A nanobody against Maturase K

A tyrosine on a strand of Maturase K lay where two of the nanobody's loops met, offering both a ring to lean on and polar groups for hydrogen bonds.

The target sequence, possibly a single domain of this Rotaria protein, was: MLNLEELTLFISVIRSDTPYIDGNQLYDKVLNYMPRLNKFIFSIRTRIMNDYCNAIISLPSNSDIRNSFIKRGIHSIDTYADDQLINNRGNCHVYSLPYEFQEFLFMSNCFQGGNFDKVRLLSMDDIRPFEHELFKIIAKDFPFLQQLSIYNDKAQKNKQHYSSTLITFNHLFKLNLFCAHHDYIIQFLSENNTCLPCLTNLIIIYERLRIITHDFTNDMTRRNCTKIKSLVTCQPLVGTQNFYSYFPSL

The starting nanobody was: EVQLVESGGGVVQPGGSLRLSCAASGFIFDVNVMYWYRQAAGIERELIASIYGYSRTTYVDSVKGRFTISRDNSENTMYLQMNSLRAEDTGLYYCASIVLVPVGQRFPEYLYWGQGTLVTVSS

Folding the sequences together gives this model.
């Protein structure tokens, strides 16, 4: 470690009773032992999972985390963090710029945008609902995104997406909505909301899609489903003629 | 093929701690609901913890506050951190998972099990 000149760090850390990893902790535990280090590329995600329900912790602000890195000479960074625990959960992501990794994991509602041209896989996870405006930011800031997973069981608060502006994901071929509230099925598969010209792989709870499409008799999601060649679900099914008309490439 | 392999069991004194691991292969780990079960001698398997997504956990009352379930997709591994162990925690611990499959493929079952790892809590 004393001779290391380059470090690449892509980690997730689970904590229960301690605050997010910041620049001071990183220096004290890692960087202080690497005096020859001159290139540091990183993505550090701290997840607080307090299943004991008893710890009271003070959460640093985004500015506190950013300043802790700047004070240690690490200036080209960005960060977002939950400012309070919700259901005993909190998330923080700090990363170097430009963002060099192909994966961006566990994005929360605290994400504020950026430039992520190298990212191909995004997972989003929050106990607060994701709203339409965040997905507009995602489509713009992740222009080459290929895989998207949504982990959110909360209904959207604003369901009125009757804007004439479609959200387009030009390269997205795999969409995982298995752990997603049915509002996100409408958000991503309704042709009034989203255009997915490359979608070939869909992971979903079949019953939720069946209900939304009225047993595959309405056309709300038909256009986005025409190229799907892999539909993954949790139980075997025998499709109807209407079902196979929705999924002609199966 | 679907494969679940538990490790980390052993002998520990009351009040001690163990960390169990469940290595998973043959399916997309991040799309599953995963479970820990335990089985004491002469008793049916008991669900003790579940994880949905990365942060949505449930526990049976007898382990709440002592056990923590978590997942790490980079290693395709689920964990059970067991603290403040008691004699009644002795048993075989199994991981289990719902397997997601493409439409048109057949799997014999949709709930798959590991082989179990033995935890013994005794002085």
């Amino acid at each position: 470690m004393l001779n290391l000149e380059e470090l690449t760090l892509f980690i997730s850390v689970i904590r229960s009773d301690t605050p997010y990893i910041d620049g001071n902790q990183l220096y004290d535990k890692v960087l202080n032992y690497m005096p020859r280090l001159n290139k540091f590329i990183f993505s550090i995600r701290t997840r607080i999972m307090n299943d004991y329900c008893n710890a009271i912790i003070s959460l640093p602000s985004n500015s506190d985390i950013r300043n802790s890195f700047i004070k240690r000479g690490i200036h080209s960074i960005d960060t977002y963090a939950d400012d309070q625990l919700i259901n005993n959960r909190g998330n923080c992501h700090v990363y170097s710029l430009p963002y060099e990794f192909q994966e961006f994991l566990f994005m929360s509602n605290c994400f504020q945008g950026g430039n992520f041209d190298k990212v191909r896989l995004l997972s989003m996870d929050d106990i607060r609902p994701f709203e339409h405006e965040l997905f507009k930011i995602i489509a713009k800031d992740f222009p080459f995104l290929q895989q998207l997973s949504i982990y959110n069981d909360k209904a959207q608060k604003n369901k009125q997406h009757y804007s004439s502006t479609l959200i387009t994901f030009n390269h997205l071929f795999k969409l995982n909505l298995f752990c997603a509230h049915h509002d996100y099925i409408i958000q991503f598969l309704s042709e009034n909301n989203t255009c997915l010209p490359c979608l070939t792989n869909l992971i979903i709870i079949y019953e939720r899609l069946r209900i939304i499409t009225h047993d595959f008799t309405n056309d709300m999601t038909r256009r986005n489903c025409t190229k799907i060649k892999s539909l993954v679900t949790c139980q075997p099914l025998v499709g109807t003629q209407n079902f196979y008309s929705y999924f002609p490439s199966l | 093929e679907v494969q679940l392999v538990e490790s980390g069991g052993g002998v520990v004194q009351p009040g001690g701690s163990l960390r169990l691991s469940c290595a998973a292969s043959g399916f997309i780990f991040d799309v599953n609901v995963m479970y820990w079960y335990r089985q004491a001698a002469g008793i049916e398997r008991e669900l003790i913890a579940s994880i949905y997504g990365y942060s949505r956990t449930t526990y049976v009352d007898s382990v709440k506050g002592r056990f923590t379930i978590s997942r790490d997709n980079s290693e395709n591994t689920m964990y059970l951190q067991m603290n403040s162990l008691r004699a009644e925690d002795t048993g075989l611990y199994y991981c289990a998972s719902i397997v997601l499959v493409p439409v048109g493929q057949r799997f014999p079952e949709y709930l798959y099990w590991g082989q179990g790892t033995l935890v013994t809590v005794s002085s």

Every structure here, and every rise or fall in affinity, was computed rather than measured. Numbering ran sequentially along each chain, not by an antibody scheme.

That tyrosine was the target's Y151, and the binder's CDR1 and CDR2 both reached it, while CDR3 ran along the target's L231 to L237. Each step edited the best design so far, the parent.

1. We began with I28Y/V103R. The binder's I28, in CDR1, had no steady partner, while V103, in CDR3, paired backbones with the target's L231 and rested against L231 and L237. Predicted affinity fell sharply, and the variant could not be placed reliably. A charged arginine probably suited those leucines poorly, though the new tyrosine may have contributed.

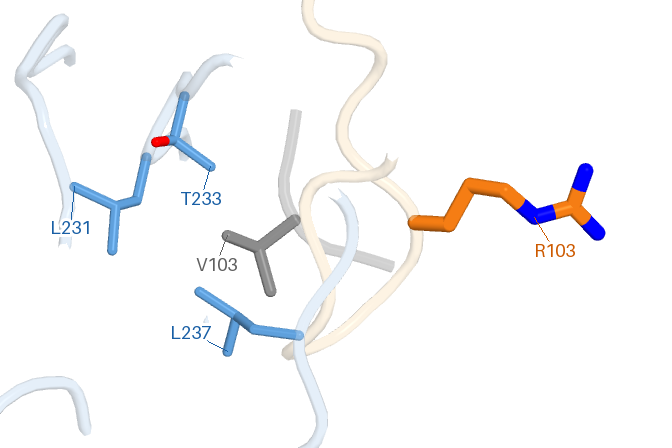
V103R is overlaid on the parent's pose, with the old side chain gray, the new one orange, and the target's L231, T233 and L237 blue. Here and below, any dashes link polar atoms that lie close in one sampled model; some don't hold up in repeat predictions, and the text doesn't count them.

2. Next came G53D/S55I, both in CDR2. G53 grazed the target's Y151 and C179, and S55 made a backbone hydrogen bond to the target's R89. The result was a large fall in predicted affinity, with no dependable pose. Perhaps this turn lacked room for bigger side chains, or needed glycine's flexibility.

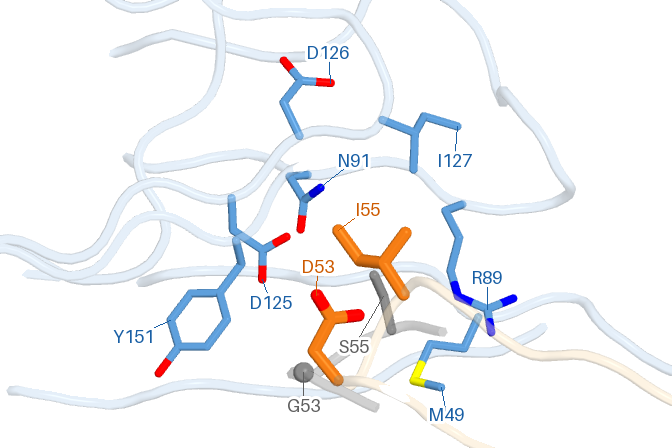
S55I and G53D are shown near the target's R89, D125 and Y151.

3. In I28D/I98T/P102R, the binder's I28 had no lasting contact, while in CDR3, I98 brushed the target's C234 and P102 leaned on its V232. Predicted affinity fell. No trustworthy pose emerged, so I could only suspect that making three nonpolar positions polar had cost some packing.

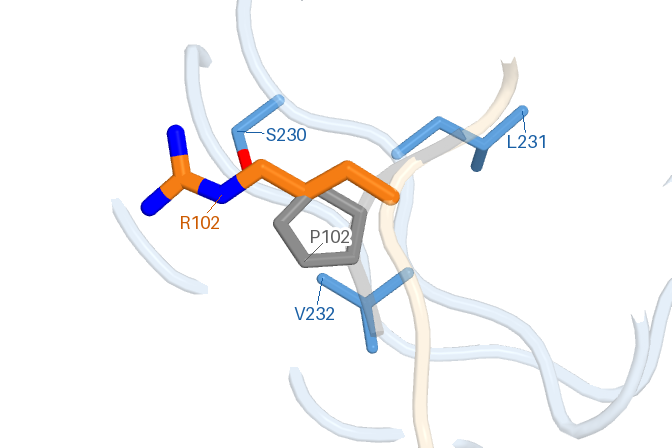
P102R is shown beside the target's S230, L231 and V232.

4. R56S/I98T/P102R combined the same CDR3 edits with one in CDR2. There, R56 formed salt bridges with the target's D125 and D153 and hydrogen bonds to the backbone of its D126 and Y151. Predicted affinity fell steeply, and the placement was uncertain. The fall exceeded the previous one, suggesting that a short serine replaced little of what the arginine had supplied.

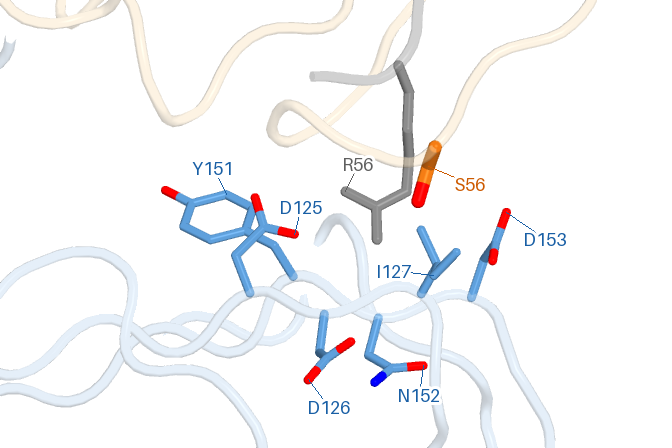
R56S is shown among the target's D125, D126, Y151 and D153.

5. V31G/Y54E/L100Y changed all three loops. The binder's V31 lightly touched the target's N176 and F178, Y54 lay against the target's F106 and Y151, and L100 against its F178 and C234. Predicted affinity fell a long way, leaving no reliable contacts to inspect. A carboxylate beside two aromatic rings was one plausible cause among several.

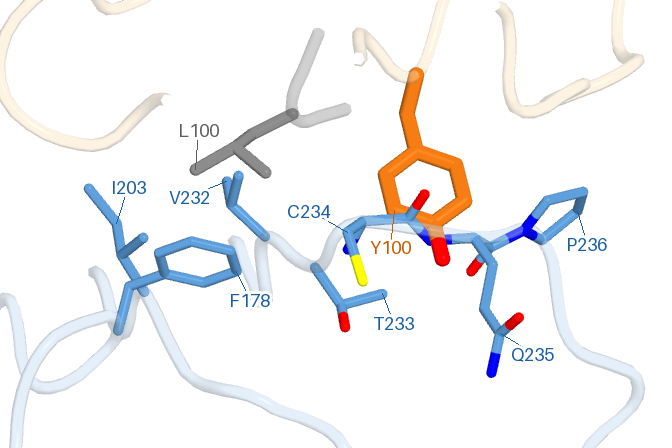
L100Y is overlaid on the parent's pose near the target's F178, I203 and C234.

6. Then came G53M/P102Q/Y110I. The binder's G53 just reached the target's Y151 and C179, P102 sat on the target's V232, and Y110, in CDR3, skimmed its C234. A large fall in predicted affinity followed, without a convincing pose. Methionine may have crowded the space around position 53, but the edits could not be separated.

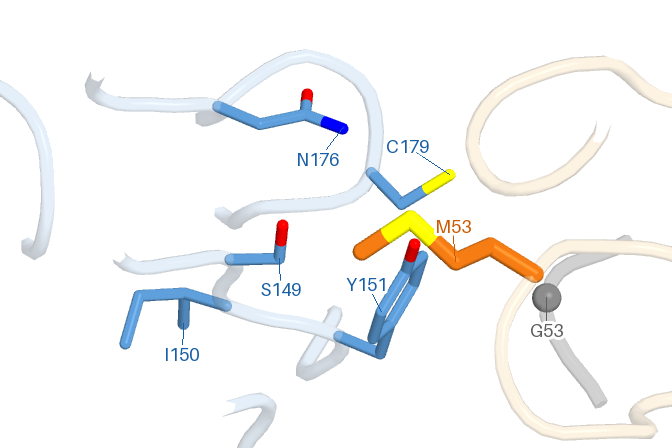
G53M is laid onto the parent's pose by the target's Y151, N176 and C179.

7. V31T/G53V/S55H altered the binder's light contacts from V31 to the target's N176 and F178 and from G53 to its Y151 and C179, along with the serine bonded to its R89. Predicted affinity fell heavily, and the model settled on no clear arrangement. As in step 2, enlarging positions 53 and 55 together may have distorted CDR2.

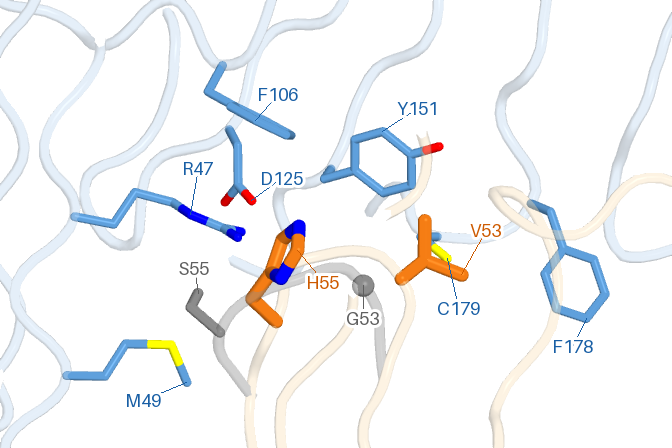
S55H and G53V are overlaid on the parent's pose near the target's R47, D125, Y151 and C179.

8. Y54V/L100V shortened two binder side chains, the tyrosine on the target's F106 and Y151 and the leucine on its F178 and C234. Predicted affinity fell far below the parent's, with no secure pose. Valine kept a hydrophobic surface but probably lacked the reach for one or both patches.

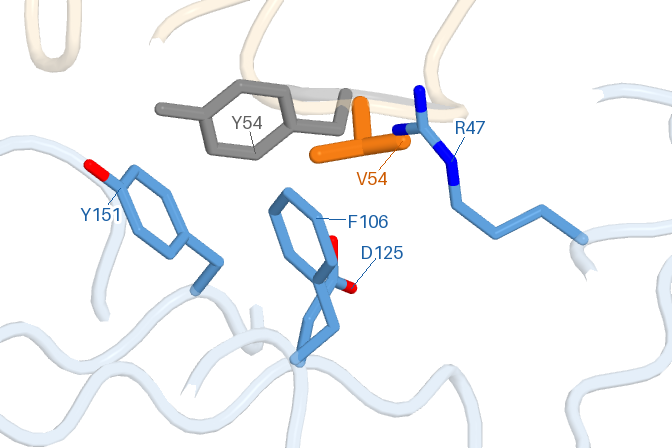
Y54V is laid onto the parent's pose beside the target's F106 and Y151.

9. D30L/Y54W/Y59E enlarged the ring facing the target's F106 and Y151. It also replaced the binder's D30, which had a backbone hydrogen bond to Y151, and Y59, which touched and hydrogen-bonded to the target's D51. Predicted affinity fell sharply, and no pose could be trusted. Glutamate may have repelled D51, or tryptophan may have been too bulky.

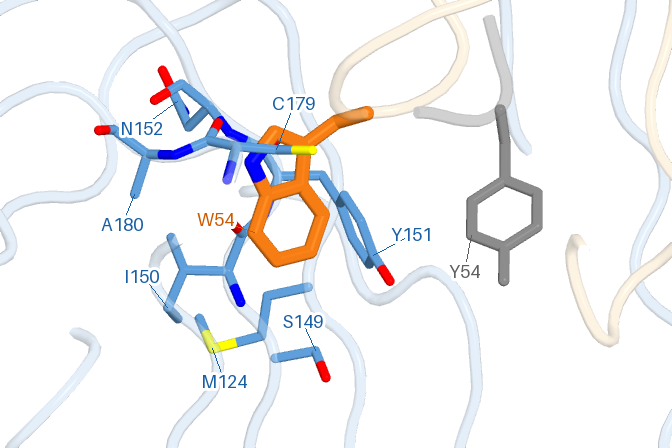
Y54W is overlaid on the parent's pose near the target's M124, Y151 and C179.

10. R56W/P102M put hydrophobic side chains in place of the arginine bridging the target's D125 and D153 and the proline on its V232. The fall in predicted affinity was large, and the new contacts were unresolved. A broad, rigid tryptophan perhaps could not fit where a flexible arginine had.

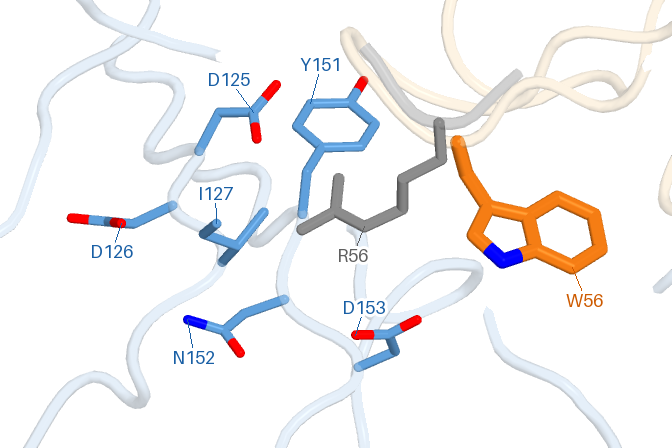
R56W is laid onto the parent's pose among the target's D125, I127 and D153.

11. In Y54F/P102R/R106P, the binder's Y54 lay on the target's F106 and Y151, P102 lay on its V232, and R106, in CDR3, had no steady partner. Predicted affinity rose, and this variant became the parent. F54 kept both aromatic contacts and added a backbone hydrogen bond to the target's R47. R102 rested on the target's S230, while P106 made no lasting contact. Elsewhere, the binder's N32 settled against the target's Y151, and F107 against its C234 and Q235. Losing the hydroxyl may have seated the ring better, and proline may have stiffened CDR3, but no single edit could claim the gain.

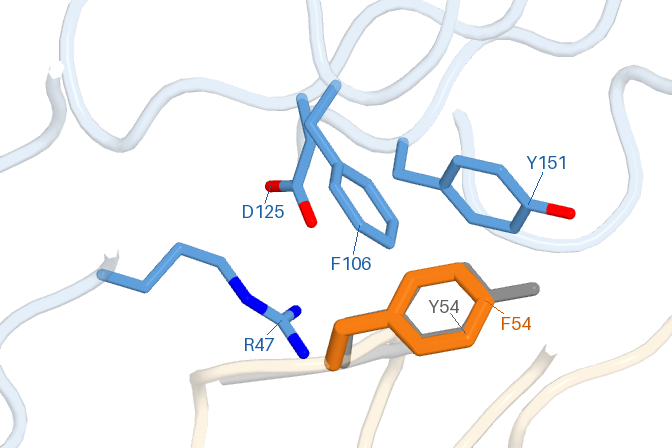
Y54F is shown with the target's R47, F106, D125 and Y151.

12. F54Y/I98T restored the hydroxyl at the position touching the target's R47, F106 and Y151, and changed I98, which by now sat against the target's F178 and C234. Predicted affinity fell steeply. Y54 retained the phenylalanine's contacts, but T98 had no steady partner. The binder's N32 lost its hydrogen bond and packing with Y151, and D30 lost a salt bridge to the target's K174, although V31 gained contact with the target's N176. Weaker hydrophobic packing at position 98 and a shift in CDR1 were both likely costs.

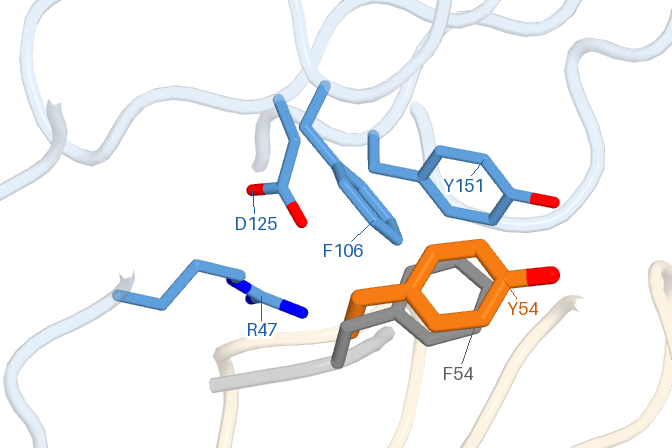
F54Y is shown beside the target's R47, F106, D125 and Y151.

13. F54Y/R102P returned two binder positions to their starting residues, replacing the phenylalanine at the target's R47, F106 and Y151 and the arginine on its S230. Predicted affinity fell. P102 regained the target's V232, but Y54 held only F106, and the same D30 and N32 contacts disappeared. Since both steps with those losses shared F54Y, the hydroxyl may have unsettled CDR1. Evidently R106P alone did not reproduce the full gain of step 11.

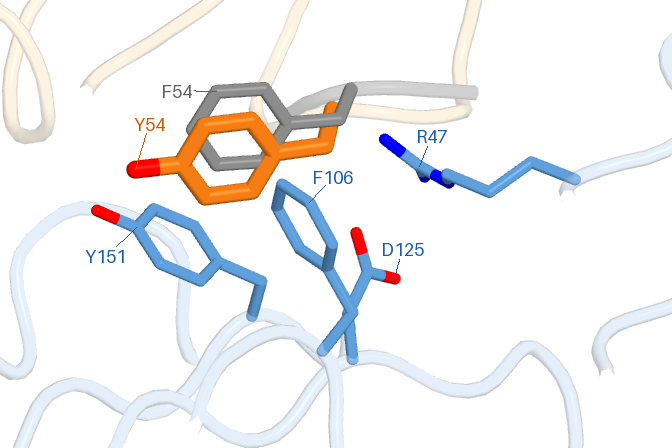
F54Y is shown among the target's R47, F106, D125 and Y151.

14. Next was R56L/E109D. In this parent, the binder's R56 lay against the target's D153 and formed a salt bridge with it, while E109, in CDR3, had no regular contact. Predicted affinity rose, and both edits were carried forward. L56 still touched D153, without the salt bridge, and D109 found no steady partner. The contacts did not explain the rise. Possibly leucine filled the space better than serine or tryptophan, and cost less to remove from water than arginine.

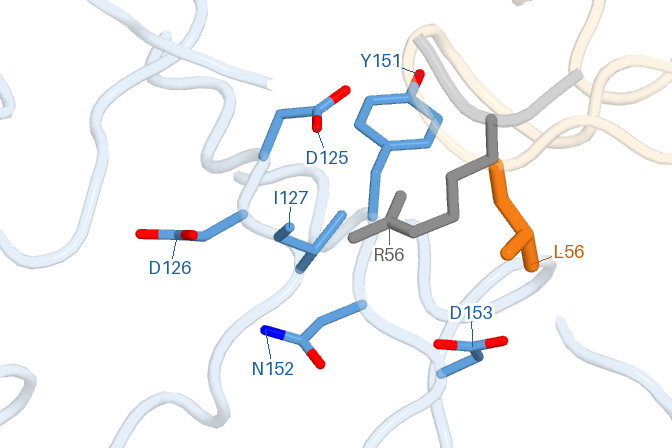
R56L is shown near the target's D125, I127, Y151 and D153.

15. F54L/L100F/F107I exchanged aromatic and aliphatic side chains. The binder's F54 had a backbone hydrogen bond to the target's R47 and rested on F106, D125 and Y151. L100 covered the target's F178 and C234, and F107 its C234, Q235 and P236. Predicted affinity fell greatly, no reliable pose remained, and the parent stayed. All three positions were still hydrophobic, so shape probably mattered in at least one.

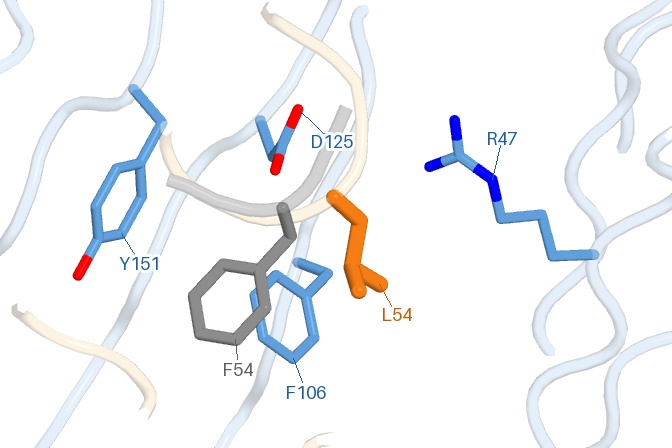
F54L is shown with the target's R47, F106, D125 and Y151.

The best design was therefore that of step 14, carrying Y54F/R56L/P102R/R106P/E109D. Its predicted affinity was far above the start's, and its interface was modelled with moderate confidence.

Its sequence was: EVQLVESGGGVVQPGGSLRLSCAASGFIFDVNVMYWYRQAAGIERELIASIYGFSLTTYVDSVKGRFTISRDNSENTMYLQMNSLRAEDTGLYYCASIVLVRVGQPFPDYLYWGQGTLVTVSS

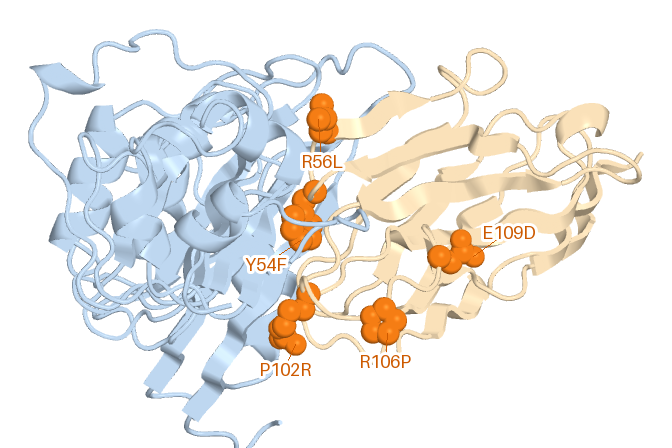
The whole final complex is shown with the target pale blue, the binder pale orange, and the side chains that differ from the start as orange spheres.

So what did this target want? In CDR2, the predictions favored phenylalanine at binder position 54, against the target's F106 and Y151, flanked by small residues at 53 and 55. Leucine served at 56, where a salt bridge was dispensable. The binder's polar T57 and Y59 hydrogen-bonded to the target's D51, as N32 in CDR1 did to its Y151 and N176.

In CDR3, the predictions favored aliphatic I98 and L100 over the target's F178 and C234, and aromatic F107 along its C234 to P236. The binder's V101 and V103 paired backbones with the target's T233 and L231, while position 102 accepted arginine.

Because edits always came in groups, the warnings were tentative. The predictions argued against bulk at binder positions 53 and 55, serine or tryptophan at 56, an acid at 59, threonine at 98, a resized side chain at 100, and charge at 103. At 54, beside the target's tyrosine, they favored a plain phenyl ring over anything tried that was smaller, larger or more polar.